# Mutating a minibinder against gamma-glutamylcyclotransferase

The target is gamma-glutamylcyclotransferase from Candidatus Nitrosopelagicus sp.

Target sequence: MNNPSKIMYFAYGSNLCIRQMDNRCPSNSKIGIGKLQGYRWIISARGYANVVKSSNDDVWGVIYEISMLDEEKLDVYEGVSTKCYLKDNLEILIDGKIENCLTYVDPVTDIGIPTSTYANVINEGLLDSKLPEQYVEKYLKPKITL

Starting binder: MTAREARDFLEYMLSEEEFRILMRVVEKVERQRGKAMGKELMEAFIEAMQRAGEEARQIIRDIGRKAGMSPRDLQQLLEIIESMKI

Co-folded model of the target and the binder:
Amino acid sequence: MNNPSKIMYFAYGSNLCIRQMDNRCPSNSKIGIGKLQGYRWIISARGYANVVKSSNDDVWGVIYEISMLDEEKLDVYEGVSTKCYLKDNLEILIDGKIENCLTYVDPVTDIGIPTSTYANVINEGLLDSKLPEQYVEKYLKPKITL
Amino acid sequence: MTAREARDFLEYMLSEEEFRILMRVVEKVERQRGKAMGKELMEAFIEAMQRAGEEARQIIRDIGRKAGMSPRDLQQLLEIIESMKI
Repeated sequence: MNNPSKIMYFAYGSNLCIRQMDNRCPSNSKIGIGKLQGYRWIISARGYANVVKSSNDDVWGVIYEISMLDEEKLDVYEGVSTKCYLKDNLEILIDGKIENCLTYVDPVTDIGIPTSTYANVINEGLLDSKLPEQYVEKYLKPKITL
Repeated sequence: MTAREARDFLEYMLSEEEFRILMRVVEKVERQRGKAMGKELMEAFIEAMQRAGEEARQIIRDIGRKAGMSPRDLQQLLEIIESMKI
């Protein structure tokens, strides 16, 4: 019996885009949306999405169930070996319940501006994900509307 | 790593379309500059995948200059790299 480990993954940036997620992590299953409490969504000086601790803010994202092979691919994409993004397990509120989810967090917290290519992928993901409008309008749209 | 290993890794990591684009450029470089330069291109691309921002772009520009890559081919590879982060 083959029963690979299943991993809950919280996406808050370009992996909100289902088309991209299907290419990167072909075994993924979208579970729904969830909330990371006490963090603020930013575009970092690297030009990519990040989350930073902020007691009065929350981050919404999509929860995927992924395989260990999918996680290996994500680790490459996120530059884990070069410490571009670091892996963490953060508590995500999903339908009133807390789940520990794999989350990639960048040590760079300085604020920056995204490339248009990256911003476009996030904008596509917003159409897919159905995150709360108030969240998207407050935090994401001011940074990624071209 | 060997050229075969690099190609297999890239095929595993990239979408079908991205892999086709990259391999067309690699094959063109191999014809013009030899198999060793094609391997270097694949290795540089793998390194760039694991970096972010300007550092990743600079790796691609440097191998493009070394390989004599056309501006169009260089732009295609840059676009793939820029789309790869979280």

Every structure and outcome here is a computed prediction, with no experiment behind it.

## Round 1: Binder positions 12 and 52

Under Y to F at position 12 and A to G at position 52, the interface is predicted to become weaker. In the parent (the best design so far), Y12 in helix 1 rests against target K73 and shares a backbone hydrogen bond with it, while loop residue A52 sits on target Y48. The mutations remove a hydroxyl and a methyl group, and the variant has no reliable pose. Either loss could be responsible.

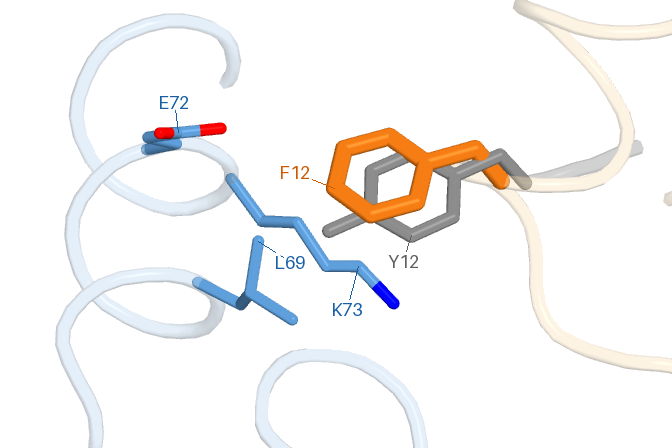
Y to F at position 12 near target L69, E72 and K73, with the old side chain gray, the new one orange and target residues blue. Each close-up shows one of several predicted models, with close polar atoms joined by dashes; a bond that most other predictions lack is treated as absent in the text.

## Round 2: Binder position 49

Once M to N at position 49 is introduced, the modelled interaction weakens. M49, in helix 3, only grazes target V76 and Y77, yet the model cannot place the binder with confidence after the swap. A short, polar amide may be a poor neighbor for that hydrophobic patch.

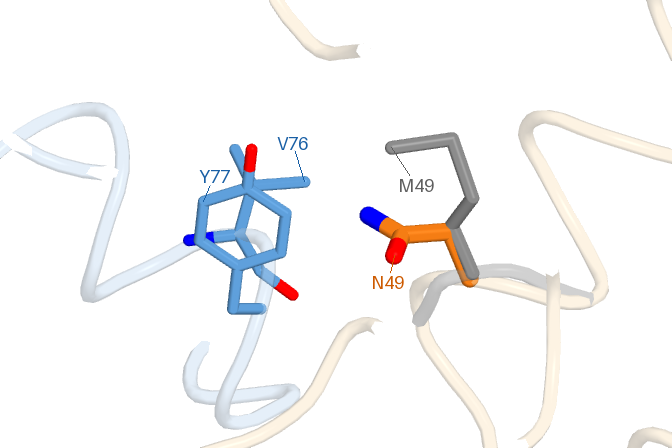
M to N at position 49, laid onto the parent's pose, near target V76 and Y77.

## Round 3: Binder positions 49 and 83

The mutations are M to F at position 49 and S to N at position 83, and the predicted hold is looser. The parent's S83, in helix 5, makes a backbone hydrogen bond with target R24. Both replacements are bulkier, but with the pose uncertain, neither can be singled out.

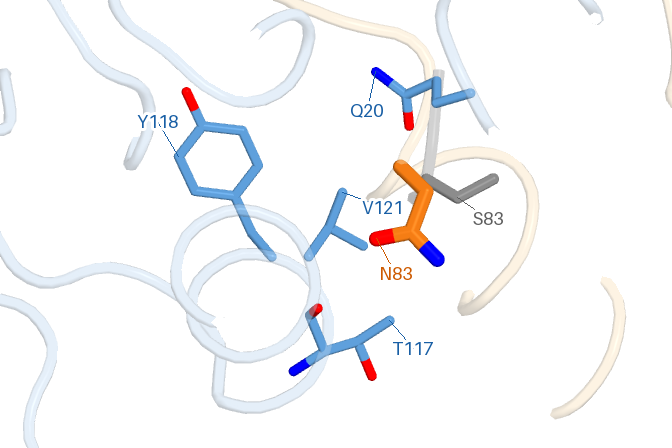
S to N at position 83 near target Q20, T117, Y118 and V121.

## Round 4: Binder positions 13 and 85

Under M to W at position 13 and K to Y at position 85, the interface is expected to become weaker. M13 nestles against target K73, V76 and Y77. K85, in the C-terminal tail, lies along target Y48 and Y77 and hydrogen-bonds to the Y77 backbone. No dependable pose emerges, perhaps because rigid rings fit poorly where flexible chains used to lie.

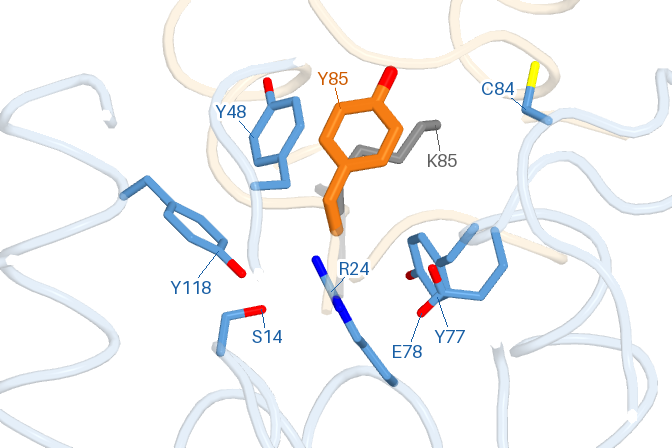
K to Y at position 85 among target residues including Y48, Y77 and E78.

## Round 5: Binder position 12

Once Y to R at position 12 is introduced, the predicted interaction weakens. Arginine replaces the ring lying against target K73 with a positive charge beside a lysine. Repulsion is plausible, though the pose is too uncertain to confirm it.

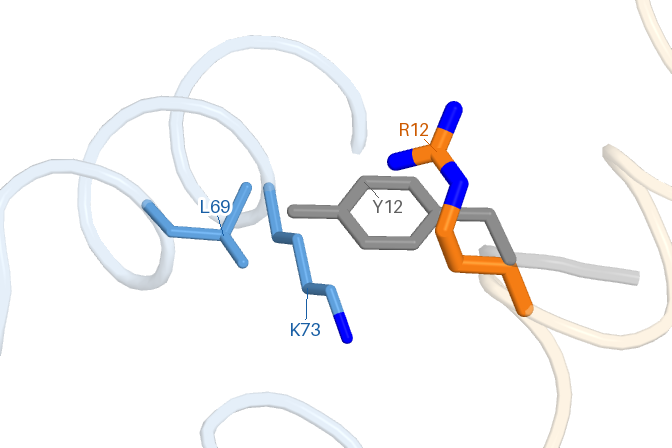
Y to R at position 12 near target L69 and K73.

## Round 6: Binder position 49

With M to F at position 49 alone, the computed hold is looser. The binder again lacks a clear placement, so this half of round 3 is harmful by itself. Since both asparagine and phenylalanine fare worse, the spot beside target V76 may need methionine's flexibility as well as its hydrophobicity.

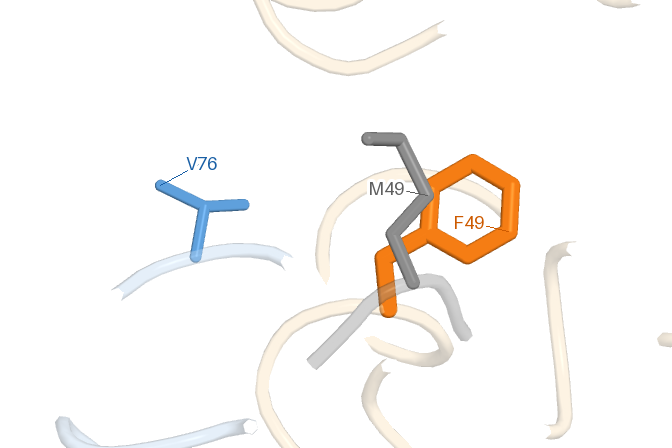
M to F at position 49, laid onto the parent's pose, near target V76.

## Round 7: Binder position 83

Under S to D at position 83, the interface is predicted to become weaker. Aspartate might seem a natural partner for target R24, but the parent's bond there involves backbone and needs no acidic side chain. The variant has no trustworthy pose, and a larger, charged group may simply not fit.

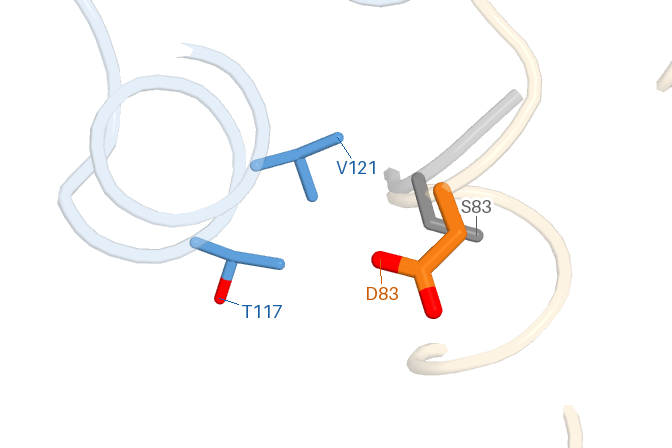
S to D at position 83 near target T117 and V121.

## Round 8: Binder positions 50 and 52

Once Q to V at position 50 and A to P at position 52 are introduced, the modelled interaction strengthens. At the end of helix 3, V50 gives up glutamine's hydrogen bond to target S81, keeps the backbone bond to target T82 and adds packing against that threonine. P52 leans on target C84, whereas alanine touched target Y48.

The tail pays a price, as K85 loses its contacts with target Y77 and I86 loses its backbone bond to target E78. Nonpolar packing and a proline-stiffened loop may outweigh this, but the credit cannot be divided. This variant becomes the parent.

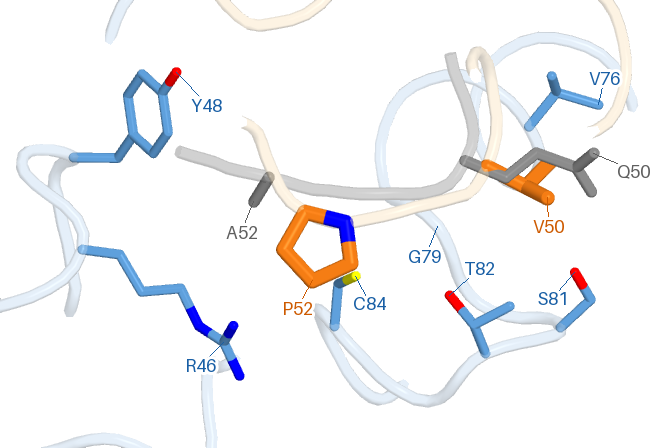
Q to V at position 50 and A to P at position 52 near target Y48, S81, T82 and C84.

## Round 9: Binder position 50

The mutation is V to I at position 50, and the predicted hold is neither tighter nor looser. Isoleucine keeps the same packing and backbone bond with target T82, so its extra carbon seems to add little. The parent keeps valine.

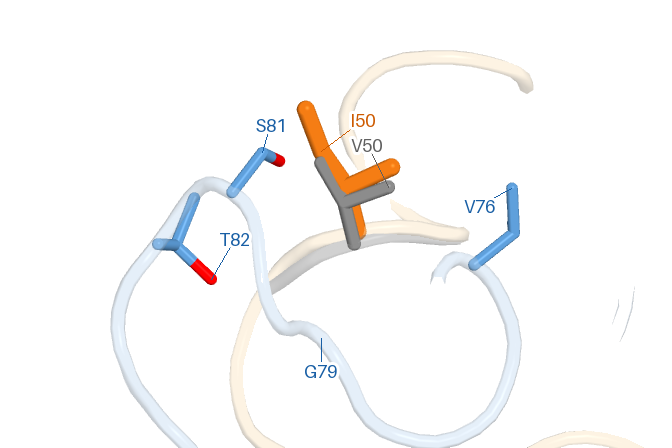
V to I at position 50 near target V76, G79, S81 and T82.

## Round 10: Binder position 85

Under K to E at position 85, the interface is expected to become weaker. In this parent K85 only brushes target Y48, so lost contacts hardly explain why the pose turns uncertain. Charge may matter, since the tail lies in the region of the acidic target E78.

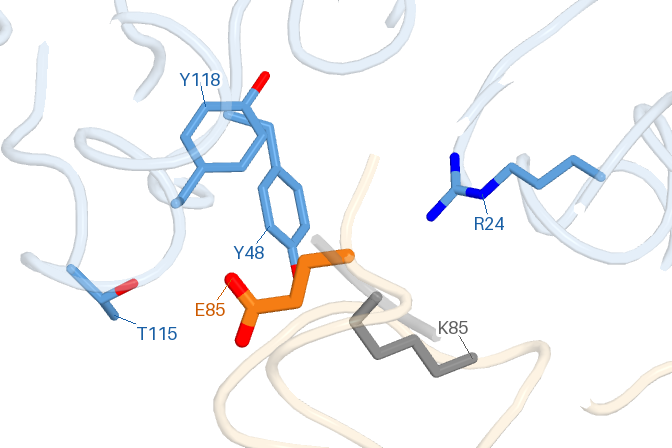
K to E at position 85 near target R24, Y48, T115 and Y118.

## Round 11: Binder position 86

Once I to N at position 86 is introduced, the predicted interaction strengthens greatly. The parent's terminal isoleucine lies against target T117, Y118 and V121, with backbone bonds to target S14 and R24. Asparagine settles elsewhere, against the target's Y12 and Y85. It hydrogen-bonds to that Y12, pairs backbone to backbone with target S14, and makes backbone bonds with target E78 and Y118.

An amide can both donate and accept hydrogen bonds, which likely suits this tyrosine-lined site. Elsewhere, binder G53 gains a backbone bond with target Y48, and binder E82 picks up target T115 and T117. N86 is carried forward.

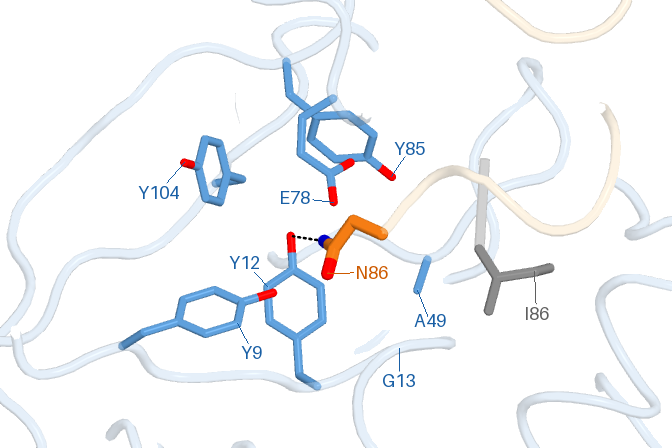
I to N at position 86, with the old binder laid onto the new pose, near target Y12, E78, Y85 and Y104.

## Round 12: Binder position 72

With R to E at position 72, the computed hold is about the same. Neither residue at this helix 5 position makes lasting contact with the target, which probably explains why reversing the charge matters so little. The parent keeps arginine.

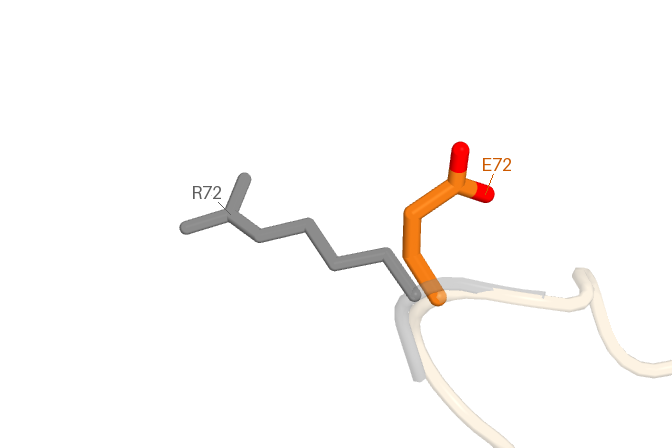
R to E at position 72, with no target residue close enough to draw.

## Round 13: Binder position 84

Under M to F at position 84, the interface is predicted to become stronger. In the parent, M84 at the end of helix 5 only skims target R24, Y77 and E78. Phenylalanine packs against Y77 and makes a backbone bond with R24, while binder M49 settles onto target V76. A broad ring against the tyrosine may steady this end of the helix. F84 joins the parent.

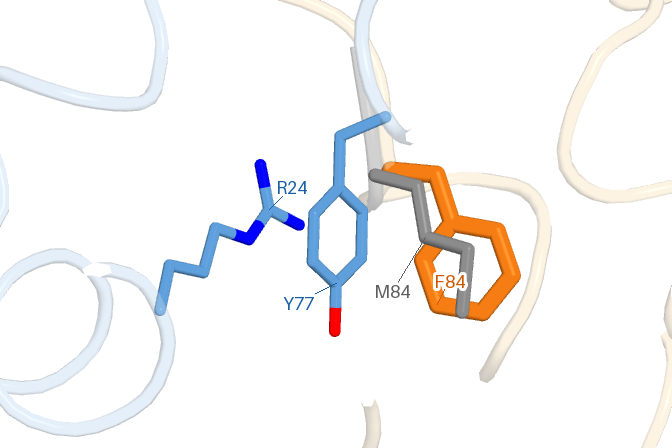
M to F at position 84 near target R24 and Y77.

## Round 14: Binder position 14

Once L to F at position 14 is introduced, the modelled interaction weakens sharply. L14, in the loop after helix 1, has only glancing contact with target Y77, and phenylalanine has no stable contact at all. Although N86 gains packing with target E78, M49 leaves target V76, G53 loses its bond with target Y48, and K85 loses its bond to the target Y77 backbone. Such scattered losses suggest that the larger ring disturbs how the binder sits.

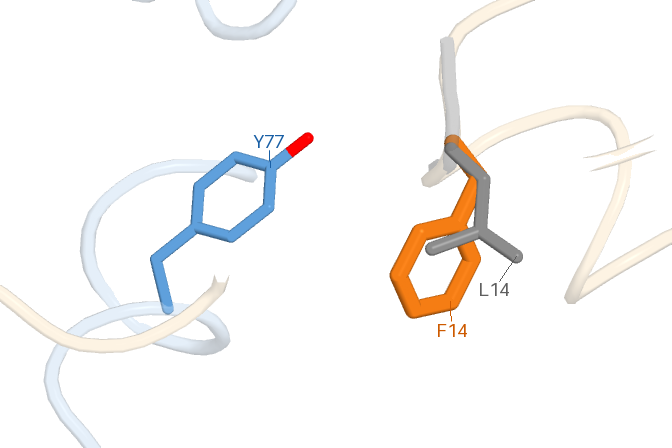
L to F at position 14 near target Y77.

## Round 15: Binder position 12

The mutation is Y to F at position 12, this time alone, and the predicted hold is looser. F12 retains the packing and backbone bond with target K73 and even adds contact with target L69. The contacts therefore don't explain the decline, though the missing hydroxyl appears to matter.

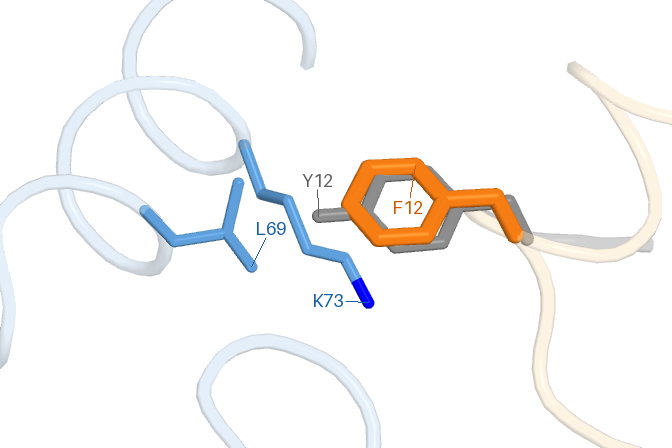
Y to F at position 12 near target L69 and K73.

## Round 16: Binder positions 82 and 83

Under E to S at position 82 and S to D at position 83, the interface is expected to become much weaker. E82, in helix 5, lies against target T115 and T117 and hydrogen-bonds to T117, whereas the shorter serine merely grazes target Y48. D83 bonds to target T115 but gives up the backbone bond with target R24. N86 gains a bond to the target A49 backbone, while G53 loses its bond with target Y48. Aspartate alone hurt an earlier parent in round 7, but each mutation's share here is unknown.

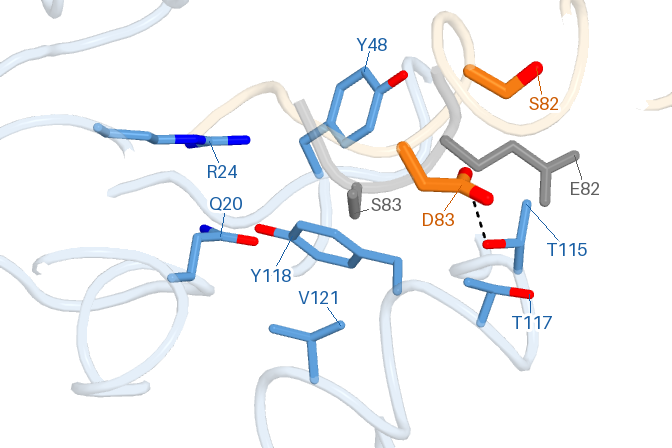
E to S at position 82 and S to D at position 83 near target R24, Y48, T115 and T117.

## What the target wants

The best design comes from round 13 and carries V50, P52, F84 and N86. Its interface is confidently modelled and predicted to be far stronger than the starting one.

Best binder: MTAREARDFLEYMLSEEEFRILMRVVEKVERQRGKAMGKELMEAFIEAMVRPGEEARQIIRDIGRKAGMSPRDLQQLLEIIESFKN

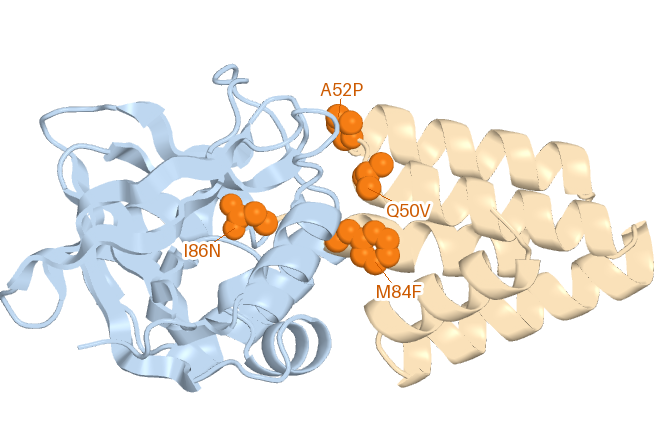
The whole final complex, with the target pale blue, the binder pale orange and side chains that differ from the start as orange spheres.

The predictions favor a binder anchored by its C-terminal end. They prefer a hydrogen-bonding amide at position 86, between the target's Y12 and Y85, and an aromatic ring at 84 against target Y77. Alongside these, they favor keeping a long lysine at 85 near target E78, a small serine at 83, and a glutamate at 82 that reaches target T115 and T117.

Along target K73, V76 and Y77, the favored binder residues are tyrosine at 12 and flexible methionines at 13 and 49. Against target T82 and C84, the model prefers valine or isoleucine at 50 together with proline at 52.

The predictions argue against acids at 83 or 85, phenylalanine or arginine at 12, asparagine at 49, and phenylalanine at 14 or 49. Binder residues that scarcely touch the target are not necessarily free to change.